Target, an HTH dtxR-type domain-containing protein from Hornefia: MKLTSSHLKYLLAIYEIAKETPEVSSSGIARKLSVSKPSVSTMLVSLQERGFLVKERYGKVHLTDSGYQIARRISENVDTLVDNLPKTGLALTSGEIHAIACIVATEMPDKNFTSV

Starting antibody Fv, with heavy and light chains each numbered sequentially: VH: QVQLQETGGGLVQPGGSMKISCVTSGFIFRNYDMSWVRQSPGKGLEWVAEIQNYYSGGTTYYAPSVKGRFTVSRDDSQNMVYLQMNNLRAEDTGIYYCAQVLGDAGAFLYWGQGTTVTVSS VL: DIVLTQTPLTLPVSPGQRATISCRASQSLIYDGDDYLNWYQQKPGQPPKLLVHAASILASGVPARFSGSGSGTDFTLTIHPVEPEDFATYYCQQGYSRILTFGGGTKLEIK

All structures and binding effects described here are computed, and none has been measured.

## Heavy Asn31Lys and light Asp34Lys

The first candidate places lysine in the first loop of each chain. Heavy Asn31, in CDR-H1, hydrogen-bonds through its backbone to target Gln48 and rests against target Val54. Light Asp34, in CDR-L1, forms a salt bridge with target Lys37.

The binder bearing both substitutions is predicted to engage the target less tightly than the starting design, which remains the baseline. Heavy Lys31 only grazes target Gly51 and Val54, and the bond to Gln48 is gone. Light Lys34 finds no lasting partner. Nearby, heavy Tyr32 and Leu102 lose contact with the target helix bearing Gln48 and Val45. Reversing the charge opposite Lys37 is a plausible cause, as is bringing a charge to nonpolar Val54, but the pair cannot distinguish them.

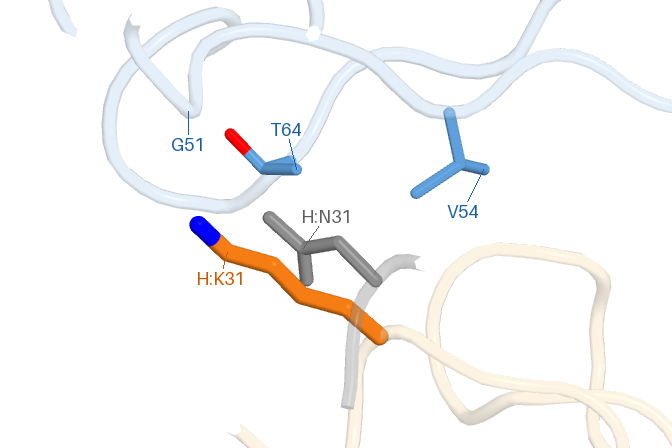
Heavy Asn31Lys near target Gly51, Val54 and Thr64, with the old side chain gray, the new one orange and target residues blue. The close-ups each come from a single predicted structure, whose polar contacts are dashed; the description keeps to bonds found in a majority of the models.

## Light Ser56Thr

Light Ser56, in CDR-L2, has no consistent contact with the target. If Ser56Thr is introduced, the predicted verdict for binding is no change. Threonine also stays clear of the target, so its extra methyl group presumably has nothing to act on. The baseline stands.

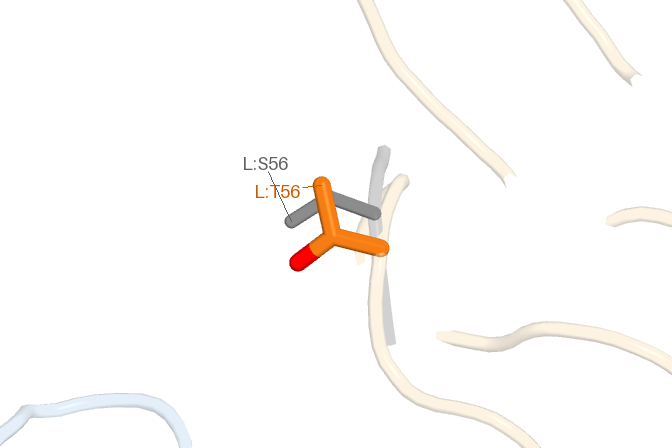
Light Ser56Thr, with no target residue near enough to be drawn.

## Light Asp32Ser and Tyr96Lys

Light Asp32, in CDR-L1, hydrogen-bonds to target Ser27 and, through its backbone, to target Lys37. Light Tyr96, in CDR-L3, makes a backbone hydrogen bond to target Tyr58.

The expectation is that Asp32Ser and Tyr96Lys together leave binding unchanged, and neither is kept. The bond to Ser27 disappears, but both backbone bonds survive. Main-chain contacts can outlast a change of side chain, which probably explains the tolerance.

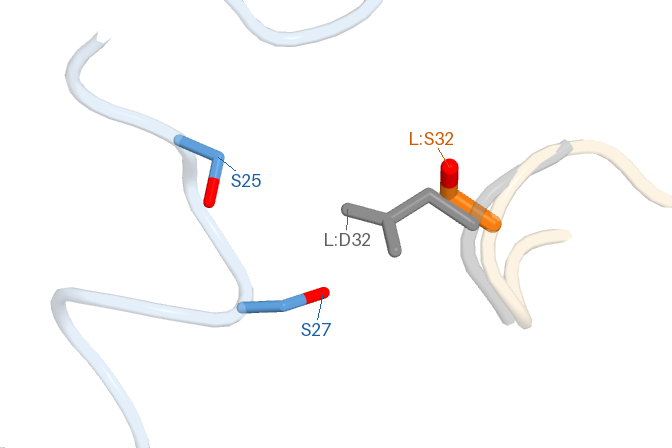
Light Asp32Ser beside target Ser25 and Ser27.

## Heavy Tyr55Leu and light Tyr36Phe

Heavy Tyr55, in CDR-H2, lies against target Val54 and Thr64 and hydrogen-bonds to the backbone of target Asp65. Light Tyr36, in CDR-L1, touches target Tyr58 and hydrogen-bonds to its backbone.

Consider Tyr55Leu with Tyr36Phe: the pair makes no appreciable difference to modelled binding, and the baseline stays. Both replacements preserve the packing and give up the hydrogen bonds. The tyrosine hydroxyls seem to add little, perhaps because water satisfies their partners about as well.

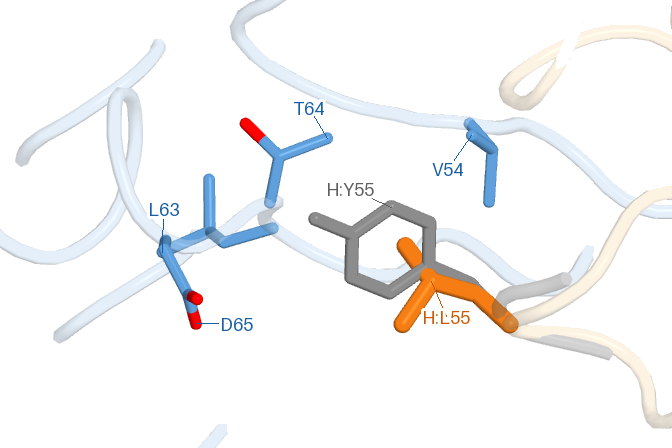
Heavy Tyr55Leu with target Val54, Leu63, Thr64 and Asp65.

## Heavy Asn31Leu

This candidate changes only heavy Asn31, the residue that touches target Val54 and bonds through its backbone to target Gln48.

Asn31Leu is predicted to be favorable for binding and enters the baseline. Leucine retains the backbone bond and lies against target Gly51 as well as Val54, although heavy Tyr55 loses its bond to target Asp65. Glycine leaves an exposed stretch of main chain beside the valine, and a branched hydrocarbon probably covers this patch better than a polar amide or the charged lysine tried earlier.

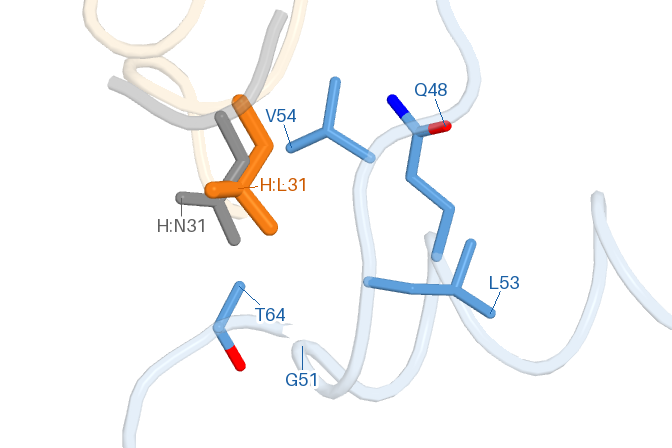
Heavy Asn31Leu among target Gln48, Gly51, Leu53, Val54 and Thr64.

## Heavy Leu109Phe and light Leu100Tyr

Two leucines become aromatic. Heavy Leu109, in CDR-H3, just reaches target Glu49, while light Leu100, in CDR-L3, sits against target Arg57.

Engineered into the baseline, these substitutions loosen computed binding and are dropped. Heavy Phe109 makes no stable contact. Light Tyr100 hydrogen-bonds to Arg57, but that arginine loses its salt bridge with heavy Glu50. Heavy Asp104 also parts from target Ser41, and light Ile57 from target Pro38. The larger rings may disturb the fit, with the new bond to Arg57 a poor exchange for a charge pair.

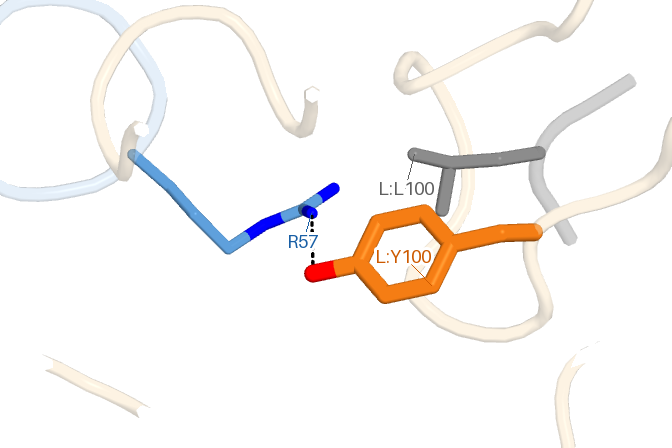
Light Leu100Tyr next to target Arg57.

## Heavy Asp104Ser and Leu109Gln

Both substitutions fall in CDR-H3. Heavy Asp104 hydrogen-bonds to target Ser41 and forms a salt bridge with target Lys55, whereas heavy Leu109 skims target Glu49.

The binder bearing Asp104Ser and Leu109Gln is predicted to engage the target more tightly than the baseline does, and both are carried forward. Ser104 only brushes Ser41 and Lys55, and Gln109 lightly touches target Val45 and Glu49. These contacts do not explain the gain. The aspartate may cost more to strip of water than its bonds repay, or glutamine may better suit a polar edge, but neither substitution is tested alone.

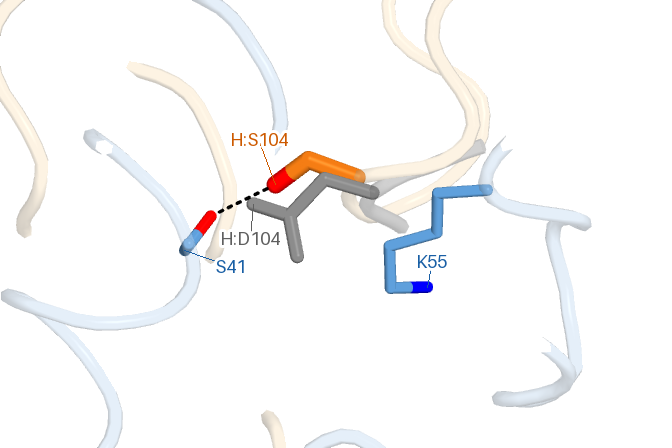
Heavy Asp104Ser with target Ser41 and Lys55.

## Heavy Gln52Gly and Tyr55Arg

In CDR-H2, heavy Gln52 has no regular partner on the target, and heavy Tyr55 lies across target Val54 and Thr64.

If Gln52Gly and Tyr55Arg are introduced, the computed verdict is improvement, and the pair joins the baseline. Gly52 makes no contact. Arg55 keeps the packing against Val54, forms a salt bridge with target Glu56, and both touches and hydrogen-bonds to target His62. Heavy Asn53 also gains a bond to Glu56, while heavy Asp33 comes close to that like charge.

Arginine seems suited to these target strands because its stem offers packing, as tyrosine and leucine do, while its tip adds a complementary charge. Glycine may contribute room or flexibility, so the credit belongs to the pair.

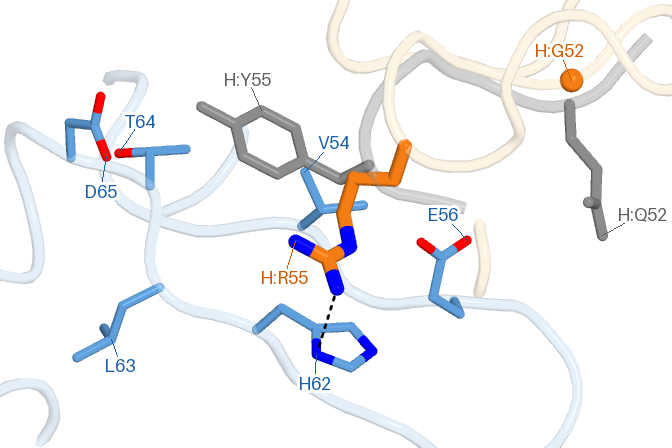
Heavy Tyr55Arg and Gln52Gly with target Val54, Glu56, His62 and Thr64.

## Heavy Val101Thr and Gln109Arg

Heavy Val101, in CDR-H3, makes glancing contact with target Arg57, as heavy Gln109 does with target Val45 and Glu49.

The prediction is that Val101Thr and Gln109Arg leave binding where it is, so the baseline holds. Thr101, similar in shape to valine, remains at the fringe of Arg57. Arg109 forms a salt bridge with Glu49, but if that pair is exposed, competition from water could cancel its benefit.

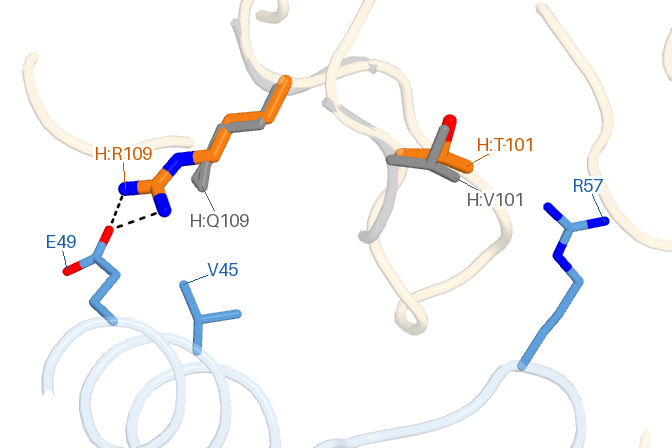
Heavy Gln109Arg and Val101Thr with target Val45, Glu49 and Arg57.

## Heavy Gln109Arg and light Asp35Asn

Heavy Gln109, at the edge of target Val45 and Glu49, again becomes arginine. The accompanying substitution removes the charge of light Asp35, a CDR-L1 residue without a persistent target contact.

This pairing has no evident effect on predicted binding and is not retained. Arg109 again bridges to Glu49, and Asn35 stays away from the target. The same result with a different companion strengthens the inference that this salt bridge offers little over glutamine.

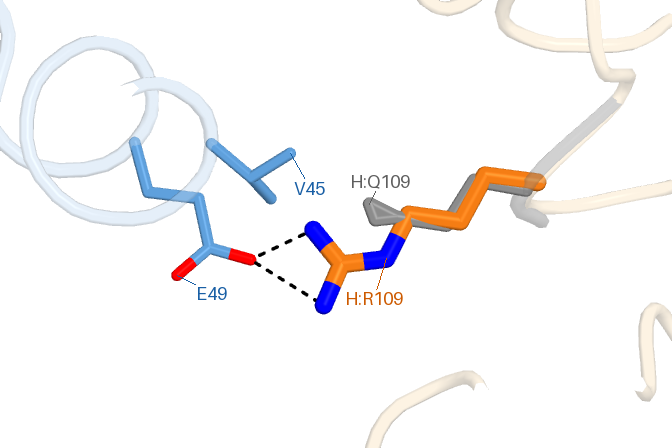
Heavy Gln109Arg facing target Val45 and Glu49.

## Heavy Tyr32Gly and light Gly95Lys

Heavy Tyr32, in CDR-H1, rests against target Gln48 and hydrogen-bonds to the backbone of target Glu49. Light Gly95, in CDR-L3, lies at the margin of target Arg57 and Tyr58.

Tyr32Gly with Gly95Lys is predicted to be strongly unfavorable for binding, and the baseline is kept. No reliable bound arrangement emerges, so new contacts cannot be described. Removing the ring may deprive the target helix of support, and lysine may crowd or repel Arg57. Either or both could be responsible.

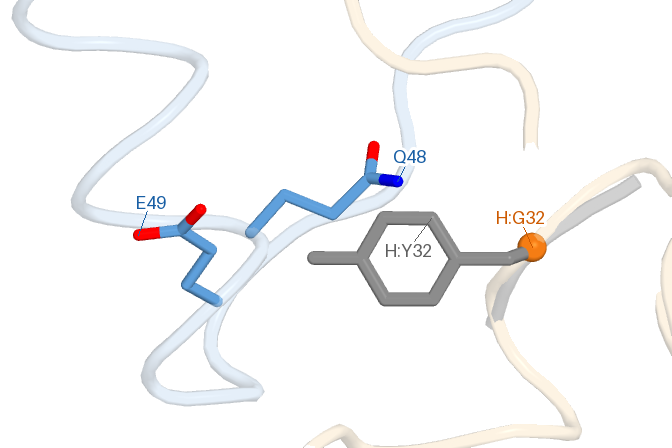
Heavy Tyr32Gly with target Gln48 and Glu49.

## Light Arg98Pro

Light Arg98, in CDR-L3, has only slight contact with target Tyr58. Engineered into the baseline, Arg98Pro preserves modelled binding and is not adopted. Proline brushes Tyr58 in turn, suggesting that the interface needs neither a charge nor a freely moving backbone here.

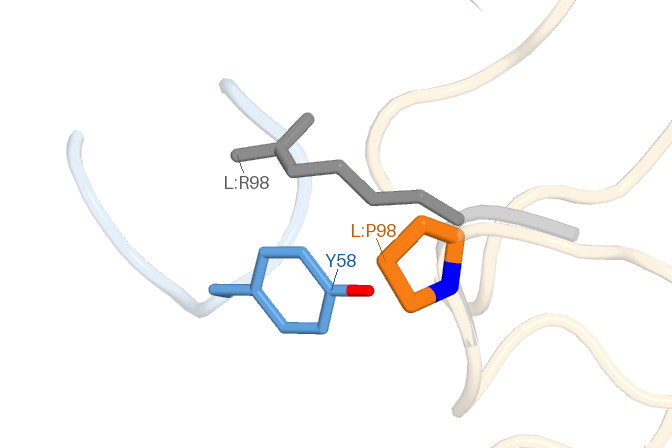
Light Arg98Pro near target Tyr58.

## Heavy Tyr110Arg and light Gly33Asp

Heavy Tyr110, in CDR-H3, grazes target Glu49, and light Gly33, in CDR-L1, grazes target Lys37. Each receives a charge opposite to that of its neighbor.

The binder bearing Tyr110Arg and Gly33Asp is expected to engage the target about as tightly as the baseline, which stays in place. Arg110 forms a salt bridge with Glu49, while Asp33 remains marginal to Lys37. Pairing with Glu49 thus appears unrewarding from a second position too.

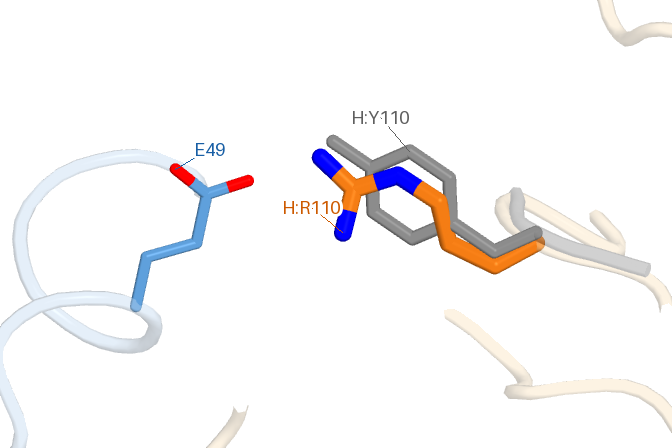
Heavy Tyr110Arg opposite target Glu49.

## Light Gly95Ile

Light Gly95, bordering target Arg57 and Tyr58, is now replaced on its own. If Gly95Ile is introduced, the predicted verdict is impairment, and glycine stays.

Isoleucine gains no real hold on either residue. Across the interface, heavy Leu31 loses contact with target Thr64, and heavy Asn53 its bond to target Glu56. A bulky side chain may shift the whole binder, or the loop may need a conformation that glycine allows. Both readings fit the earlier candidate containing Gly95Lys.

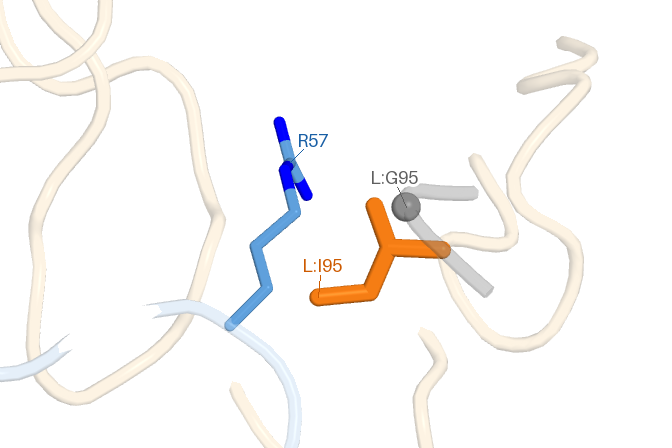
Light Gly95Ile beside target Arg57.

## Heavy Tyr32Leu and Asn53His

Heavy Tyr32 contacts target Gln48 and bonds to the backbone of target Glu49. Heavy Asn53, in CDR-H2, hydrogen-bonds to target Glu56.

The expectation is that Tyr32Leu and Asn53His greatly weaken binding, and neither is kept. Leu32 still touches Gln48 but lacks the bond to Glu49. His53 retains the Glu56 bond and lies against target Val54, while heavy Arg55 loses its Val54 contact and its bond to target His62. Histidine may displace the arginine, and leucine may be an inadequate substitute for tyrosine. Both candidates lacking Tyr32 fare much worse, though each carries another substitution.

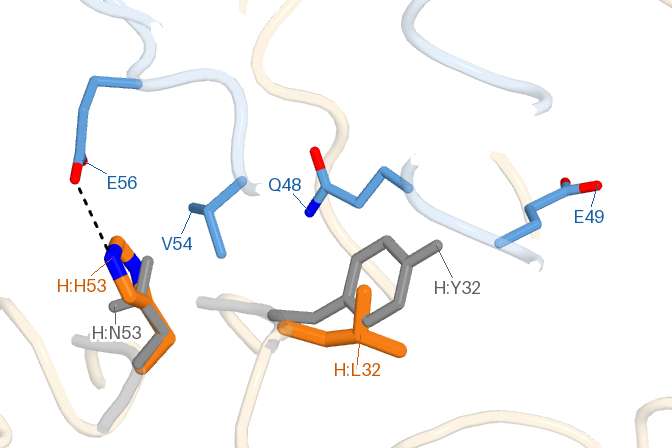
Heavy Asn53His and Tyr32Leu with target Gln48, Glu49, Val54 and Glu56.

## The resulting design and the target's preferences

The best design carries heavy Asn31Leu, Gln52Gly, Tyr55Arg, Asp104Ser and Leu109Gln, with the light chain unchanged. It is predicted to bind far better than the starting design, through a confidently modelled interface.

Its sequences: VH: QVQLQETGGGLVQPGGSMKISCVTSGFIFRLYDMSWVRQSPGKGLEWVAEIGNYRSGGTTYYAPSVKGRFTVSRDDSQNMVYLQMNNLRAEDTGIYYCAQVLGSAGAFQYWGQGTTVTVSS VL: DIVLTQTPLTLPVSPGQRATISCRASQSLIYDGDDYLNWYQQKPGQPPKLLVHAASILASGVPARFSGSGSGTDFTLTIHPVEPEDFATYYCQQGYSRILTFGGGTKLEIK

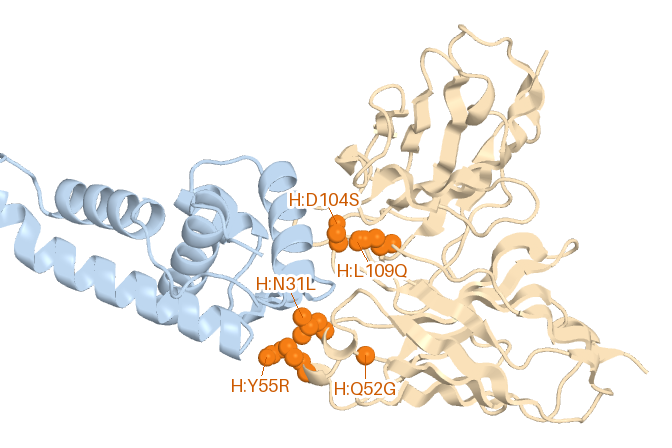
The final complex, with the target pale blue, the binder pale orange and side chains that differ from the start shown as orange spheres.

The predictions favor a nonpolar side chain at heavy 31 to cover target Gly51 and Val54, with tyrosine at heavy 32 against target Gln48 and Glu49. Target Glu56 and His62 are well served by a long cation at heavy 55, alongside compact Asn53 and Gly52. In CDR-H3, neutral polar residues at heavy 104 and 109 are favored as a pair.

The rest of the modelled interface pairs heavy Glu50 with target Arg57 and light Asp34 with target Lys37, and sets light Ile57 against target Pro38. Target Tyr58 is held by the aromatic rings of light 31 and 36 and the backbone of light 96.

The predictions argue against bulk at light 95. On the evidence of paired substitutions, they also discourage replacing heavy Tyr32, enlarging heavy 53, placing lysine at heavy 31 and light 34, or adding rings at heavy 109 and light 100. Extra salt bridges to target Glu49 bring no computed gain, and added contacts appear most useful around target Val54 and Glu56.